Scientist: The target is the Lipid II isoglutaminyl synthase (glutamine-hydrolyzing) subunit MurT C-terminal domain-containing protein from Kibdelosporangium phytohabitans.

Target sequence: MGCPPDPAADRIGTIAHVAGRYAIHQYGERSARLIPAKNPASWTEAIELARAEREPVVLAVNSRQADGNDMSWLWDVEFERLAGGNVTVTGERATPLAVRLRYANVRFRAEPDPVLAITNSGPGRPNVLADYTAFQSIRARGRNGAQ

Starting minibinder: PTPEELRKQAFRKRFNEFTDILERLLRADPENFTLDDLFDFFLFGDDDDEFEVEFNPEGQRIHEEFLSLRRRFKRDLRRRLRQ

Predicted complex (target, then binder):
């Protein structure tokens, strides 16, 4: 059943249905769901999934400025919805993300190594919300958990 | 472009400038400045706070540039939030 859904953020469906599209990966003895996000709308969808599950959240942003992709898009994402959650920030551009979260009043920990961000995230199975390059890098360091 | 679009563009530029200088500061003096320090630095949240850390010489120069940009960024952010 192939219903991959860029516009499907608008479809009538449950957050659990959307979450089922994202694979679980293994990092040492920890598992994590990796959720790639490419634009503010998909980041908002990923945040809603993470909020509904009440699991640890790892936010990973690597974005490059050299191709005109600036970090101000962070202000188009409602990170405020993560308030009260267990949030860790990581990635090459974690600093702009940290500034954005501070103004959103979202408490977080900073961990420069994304794998350590996953393994040190505390009890539960973290949802890793990542931009494309961070997603690819983090995925490459893990094992697919669908055995 | 509308006046609102111009204000958004200006804010985006300021945010990028501010965060770029923060990244440079963290790289220049990692012994004295961590991402957790960003949280403490922003706890006071206005133009009158002092960031009292002894940086190496490169870090000290970047720190002065950072303070200037932080003041401008906070002013622009307050303007944006009022809209």
């Amino acid at each position: 059943m192939g219903c991959p859904p860029d516009p499907a953020a608008d479809r009538i469906g449950t957050i659990a249905h959307v979450a089922g599209r994202y694979a679980i990966h293994q990092y040492g003895e920890r598992s994590a769901r990796l959720i790639p996000a490419k634009n503010p709308a998909s980041w908002t969808e990923a945040i809603e999934l993470a909020r509904a599950e009440r699991e640890p959240v790892v936010l990973a942003v690597n974005s490059r400025q050299a191709d005109g992709n600036d970090m101000s898009w962070l202000w188009d994402v409602e990170f405020e919805r993560l308030a009260g959650g267990n949030v860790t920030v990581t990635g090459e551009r974690a600093t702009p993300l940290a500034v954005r979260l501070r103004y959103a009043n979202v408490r977080f920990r900073a961990e420069p190594d994304p794998v350590l961000a996953i393994t040190n995230s505390g009890p539960g199975r973290p949802n890793v919300l990542a931009d494309y390059t961070a997603f690819q890098s983090i995925r490459a360091r893990g094992r697919n958990g669908a055995q | 472009p509308t006046p609102e679009e111009l204000r958004k563009q200006a804010f985006r530029k300021r945010f990028n400038e501010f965060t770029d200088i923060l990244e440079r500061l963290l790289r220049a003096d990692p012994e004295n400045f961590t991402l957790d320090d960003l949280f403490d630095f922003f706890l006071f949240g206005d133009d009158d706070d002092e960031f009292e850390v002894e940086f190496n010489p490169e870090g000290q120069r970047i720190h002065e540039e950072f303070l200037s940009l932080r003041r401008r960024f906070k002013r622009d952010l307050r303007r944006r939030l009022r809209q």

Colleague: All structures and effects on binding here are computed predictions, not measurements.

Scientist: In the first trial, binder Phe11 rests on target Trp75, and binder Thr19 on target Pro96 and Val99. If the binder carried F11T and T19V, would binding get stronger?

Colleague: No, it is predicted to weaken sharply instead. No reliable bound arrangement emerges. Losing the aromatic ring against Trp75 may matter, but either replacement could be responsible.

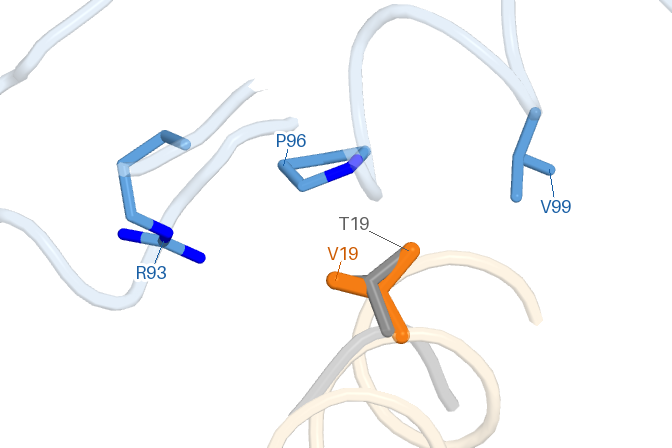
T19V near target Arg93, Pro96 and Val99, with the old side chain gray, the new one orange and target residues blue. Dashes in these pictures mark polar contacts in a single prediction; some don't hold up in repeat predictions, and the text doesn't count them.

Scientist: Binder Phe15 touches target Met71, Ser72, Leu74, Trp75, Pro96 and Val99, while Thr34, in a binder loop, has no lasting contact. What happens to binding with F15M and T34N?

Colleague: It likely goes up a lot, and this becomes the parent for further replacements. Met15 keeps only Trp75, but the binder shifts, bringing its Phe11 against target Tyr103 and its Arg12 against Trp75. The new seating may explain the gain, though neither replacement can be credited alone.

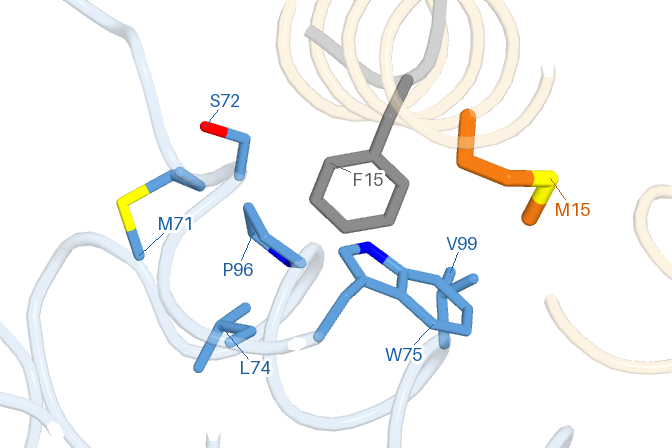
F15M beside target Met71, Leu74, Trp75, Pro96 and Val99.

Scientist: Binder Phe33 grazes target Thr95, and Phe39, on the binder's second helix, lies against target Val99, Arg102 and Tyr103. Would you keep the variant with F33L and F39Y or drop it?

Colleague: Drop it; predicted binding suffers badly. Leu33 loses touch, and although Tyr39 hydrogen-bonds to the Tyr103 backbone, it stops packing against that residue. Binder Asp20 also loses its salt bridge to target Arg93. The new bond apparently cannot repay those losses.

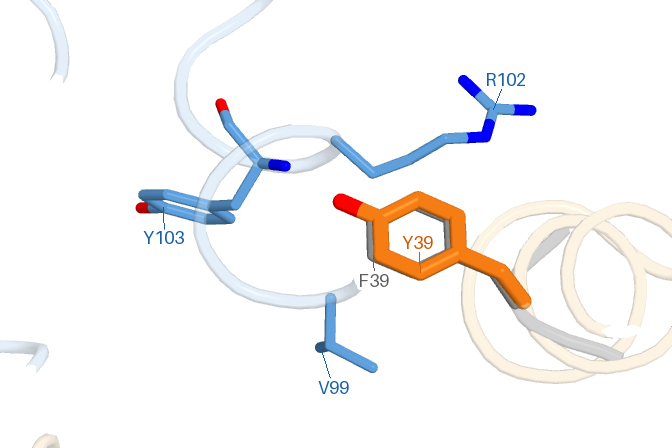
F39Y with target Val99, Arg102 and Tyr103.

Scientist: Binder Asn16 hydrogen-bonds to the backbone of target Met71, and binder Leu43 touches target Tyr103. Which direction does affinity move with N16D and L43P?

Colleague: Steeply downward, in the prediction. Both positions disengage and the binder shifts. Aspartate lacks asparagine's hydrogen-bond donor, and proline probably distorts the second helix, so either could do harm.

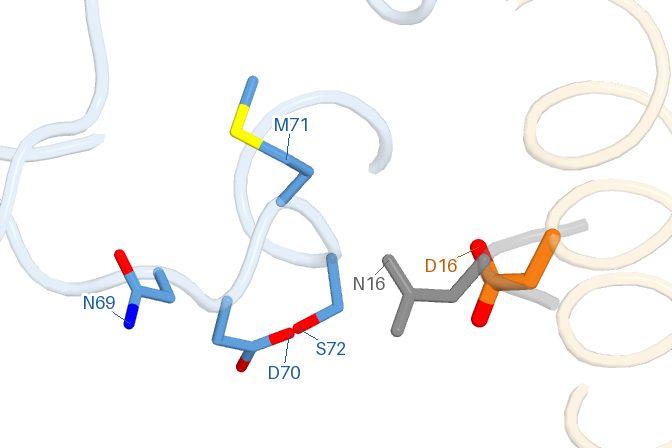
N16D near target Asn69, Asp70, Met71 and Ser72.

Scientist: Binder Asp36 forms a salt bridge with target Arg102, which binder Phe39 also touches. Before I put D36W and F39W on the order sheet, do they hurt binding?

Colleague: Yes, modelled binding suffers. Trp36 lies against target Arg102 and Phe108, but the salt bridge is gone, and Trp39 misses target Tyr103. Extra bulk seems a poor substitute for charge pairing and fit.

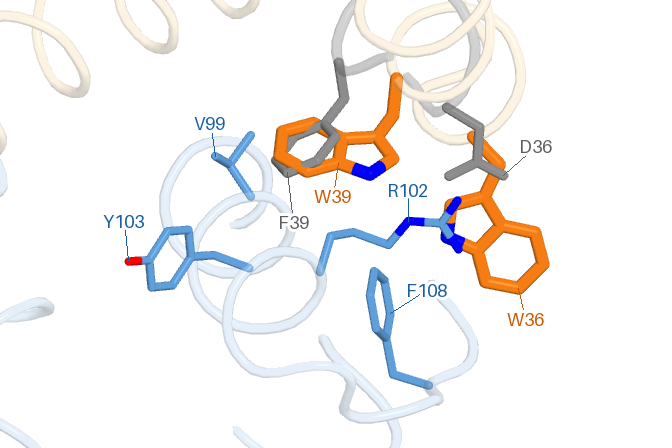
F39W and D36W with target Val99, Arg102, Tyr103 and Phe108.

Scientist: Binder Glu23 pairs with target Arg93 and touches Thr95 and Pro96 nearby. What does E23Q, together with F39W, do to affinity?

Colleague: It lowers predicted affinity greatly, leaving no trustworthy pose. F39W also appears in the milder loss just discussed, so I suspect that removing the charge facing Arg93 matters, though this trial doesn't isolate it.

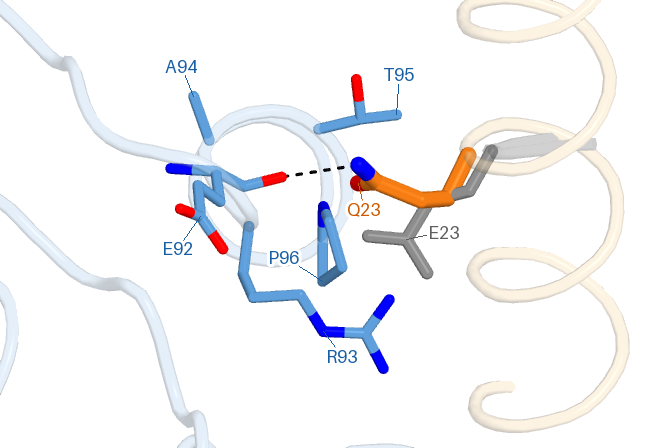
E23Q near target Arg93, Thr95 and Pro96.

Scientist: Binder Phe11 contacts target Trp75 and Tyr103, and binder Phe18 contacts target Val99. If the binder carried F11Y and F18M, would binding get stronger?

Colleague: No, it is expected to weaken considerably. Tyr11 keeps Tyr103 but loses Trp75, Met18 only brushes Val99, and binder Asn16 loses its bond to target Met71. Both replacements plausibly loosen the first helix's hydrophobic fit.

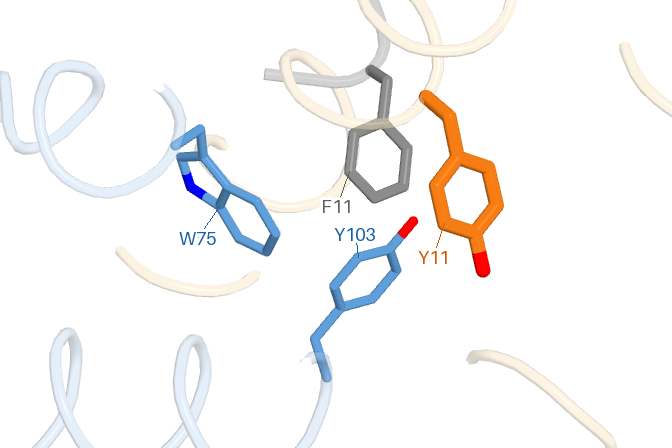
F11Y with target Trp75 and Tyr103.

Scientist: Ala10 on the binder's first helix and Ser68 on its third make no stable target contact. What happens to binding with A10V and S68A?

Colleague: It likely goes up, making this the parent. Neither new residue engages the target, though binder Asn16 gains a hydrogen bond to target Asp70 while binder Arg12 loses one to the backbone of target Trp75. The contacts don't really explain the gain; an effect on the binder's own fold is possible.

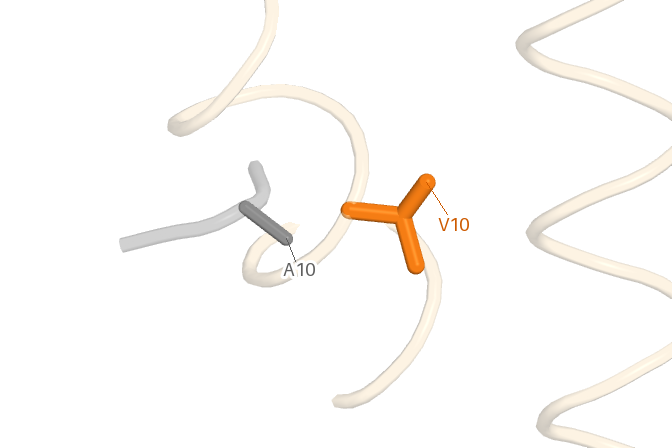
A10V, with the old binder laid onto the new pose and no target residue close enough to draw.

Scientist: Binder Met15 now touches target Trp75 and Val99, and binder Phe39 still spans target Val99, Arg102 and Tyr103. Would you keep or drop M15L with F39L?

Colleague: Drop it; computed binding suffers greatly. Leu15 holds only Trp75 and Leu39 only Arg102. Both lose Val99, as does binder Thr19, suggesting that the leucines lack the reach to cover this hydrophobic spot.

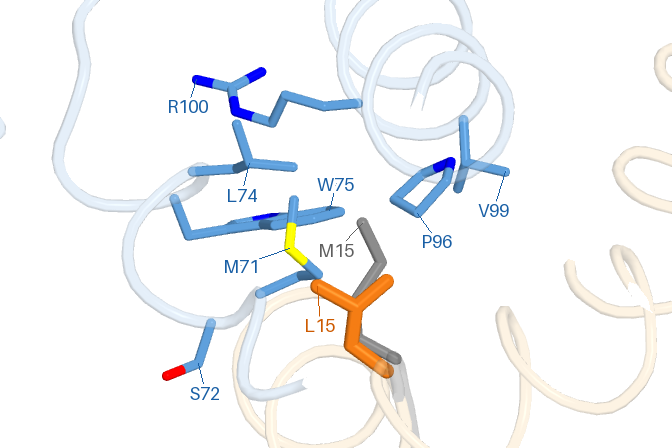
M15L beside target Met71, Trp75, Pro96 and Val99.

Scientist: Binder Leu26 skims target Thr95, and binder Leu43 leans on target Tyr103. Which direction does affinity move with L26E and L43F?

Colleague: Downward, by prediction. Glu26 hydrogen-bonds to Thr95 and Phe43 retains Tyr103, but binder Glu23 loses Thr95, binder Arg12 leaves target Trp75, and binder Asn16 loses its bond to target Asp70. The local gain seems to come at a cost along the first helix.

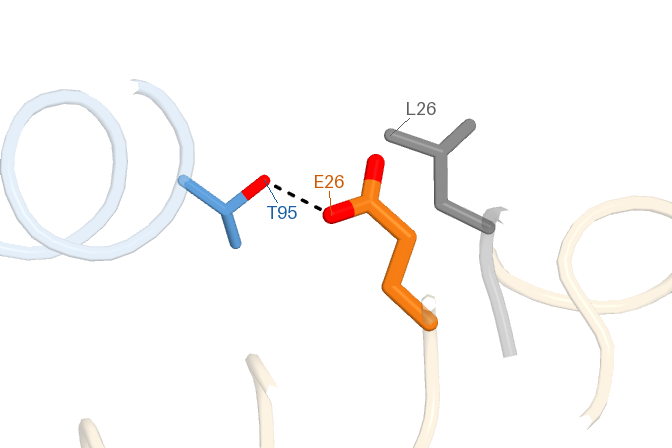
L26E with target Thr95.

Scientist: The parent's Met15 sits against target Trp75 and Val99. Before I order M15F alone, does it hurt binding?

Colleague: No, it is actually predicted to help, and this becomes the parent. The restored Phe15 keeps those contacts and adds target Met71, Leu74 and Pro96, probably filling the hydrophobic patch better. That hints that the earlier gain owes more to T34N than to methionine, although the background differs.

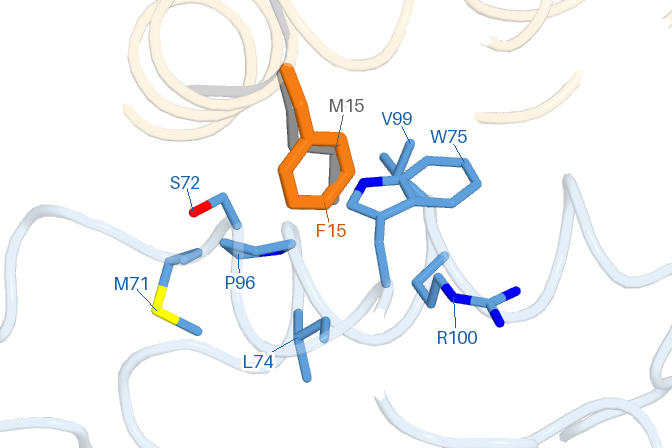
M15F among target Met71, Leu74, Trp75, Pro96 and Val99.

Scientist: Binder Glu4 just reaches target Tyr103, while binder Arg12 lies on target Trp75 and forms a salt bridge with the adjacent Asp76. What do E4R and R12Q do to affinity?

Colleague: Nothing meaningful; predicted affinity holds steady and the parent stays. Arg4 has no lasting contact, and Gln12 keeps Trp75 without the salt bridge, so that charge pair looks dispensable.

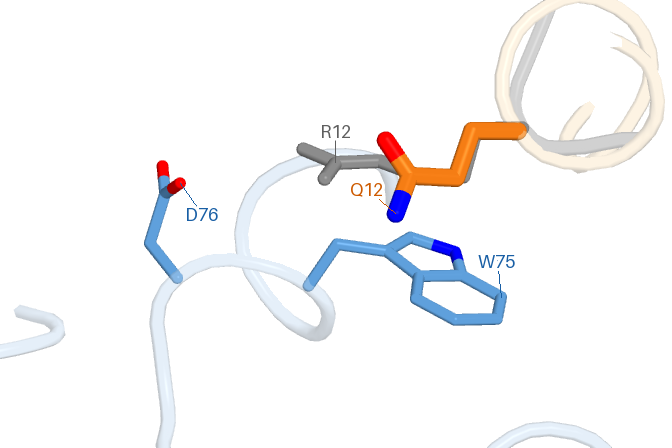
R12Q with target Trp75 and Asp76.

Scientist: Binder Lys8 touches target Trp75 and Tyr103, with a backbone hydrogen bond to the latter. Binder Thr19 sits on target Pro96 and Val99. Would K8V and T19F make binding stronger?

Colleague: No, modelled binding would weaken severely. Val8 keeps Tyr103 but loses Trp75. Phe19 keeps Pro96 and trades Val99 for target Met71 and Arg93, while binder Glu23 stops packing against Arg93. The ring may crowd a site suited to something small, though K8V could contribute.

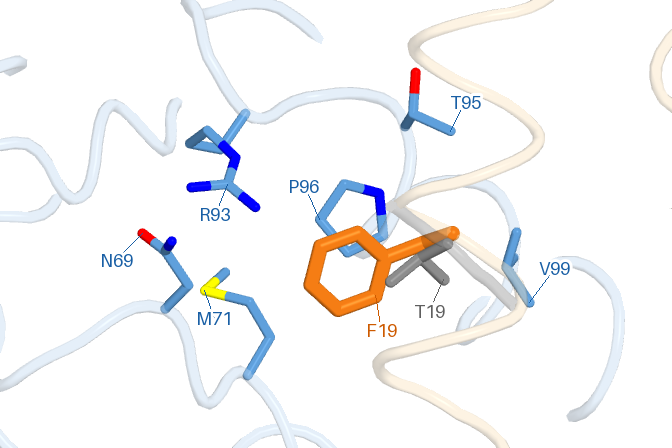
T19F near target Met71, Arg93, Pro96 and Val99.

Scientist: Binder Phe15 covers the patch around target Trp75 and Pro96, and binder Phe39 meets target Val99, Arg102 and Tyr103. What happens to binding with F15M and F39I?

Colleague: It likely goes down. Met15 retains only Trp75, Ile39 exchanges Tyr103 for target Ala98, and binder Lys8 lets go of Trp75 and Tyr103. Thinner coverage of the hydrophobic surface is a plausible cause, consistent with the result for M15F.

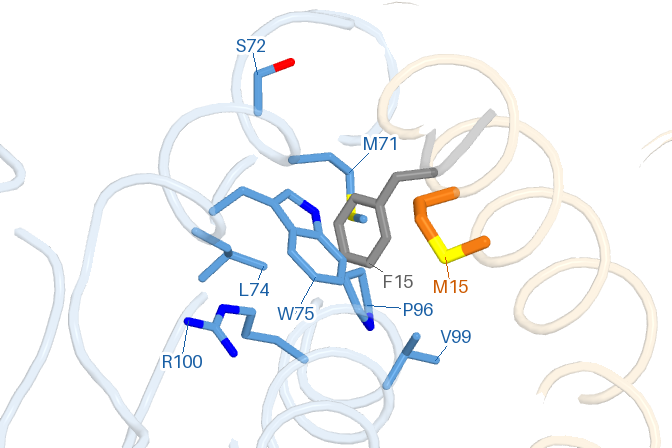
F15M with target Met71, Leu74, Trp75, Pro96 and Val99.

Scientist: Binder Arg7 makes only glancing contact with target Tyr103. Would you keep the R7V variant or drop it?

Colleague: Either way; expected binding hardly shifts, so the parent stays. Val7 touches Tyr103 just as lightly, suggesting that this peripheral position contributes little.

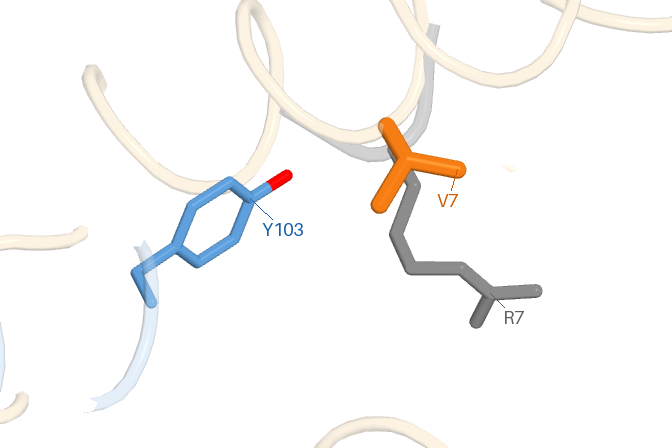
R7V beside target Tyr103.

Scientist: Binder Phe15 contacts target Met71, Leu74, Trp75, Pro96 and Val99, and binder Leu35 touches target Ala98 and Arg102. Which direction does affinity move with F15Y and L35Q?

Colleague: Nowhere; predicted affinity stays about the same, and the parent is retained. Tyr15 keeps the ring's contacts, adds target Ser72 and hydrogen-bonds to the Pro96 backbone, while Gln35 moves to Val99. Both may be tolerated, or their effects may cancel.

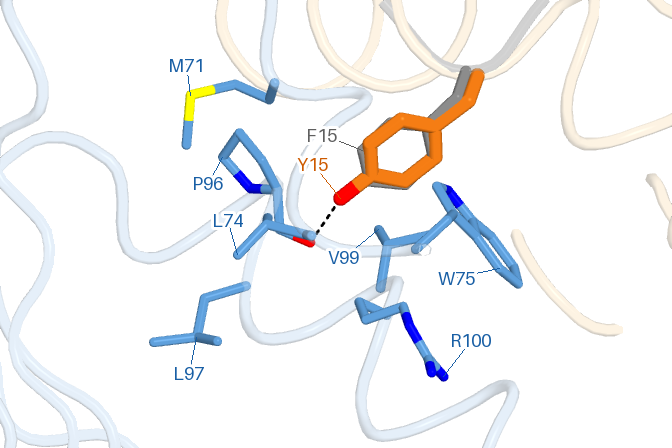
F15Y among target Met71, Leu74, Trp75, Pro96 and Val99.

Scientist: Which design is best overall?

Colleague: The one carrying A10V, T34N and S68A, with Phe15 restored. It is predicted to bind far better than the start, although none of those replacements makes steady contact with the target.

Final sequence: PTPEELRKQVFRKRFNEFTDILERLLRADPENFNLDDLFDFFLFGDDDDEFEVEFNPEGQRIHEEFLALRRRFKRDLRRRLRQ

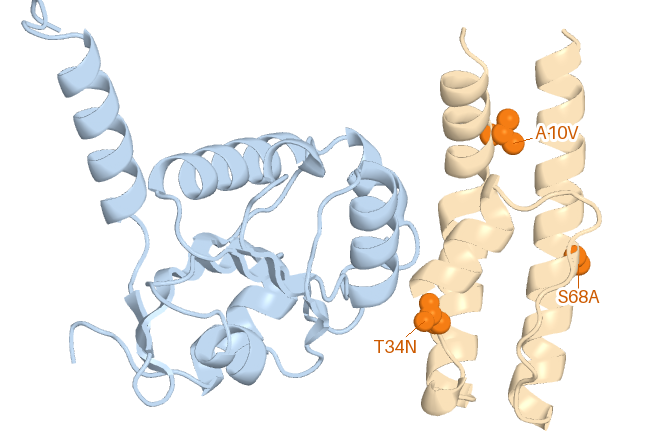
The final complex, with the target pale blue, the binder pale orange and side chains that differ from the start as orange spheres.

Scientist: So what does this target want from a binder?

Colleague: The predictions favor hydrophobic coverage of target Trp75, Pro96, Val99 and Tyr103 by the binder's first two helices. On the binder, that means an aromatic ring at 15, phenylalanines at 11, 18 and 39, a small threonine at 19 and leucine at 43. Around this core, they favor binder Asn16 bonding to target Asp70 and Met71, binder Asp20 and Glu23 pairing with target Arg93, and binder Asp36 and Asp40 pairing with target Arg102.

Binder positions 4, 7 and 12 appear tolerant. The predictions disfavor shrinking the core rings, adding bulk at 19 or 39, removing the charge at 23 or 36, and putting proline in the second helix. Most of that is inferred from paired replacements; the preference for phenylalanine over methionine at 15 has the most direct support.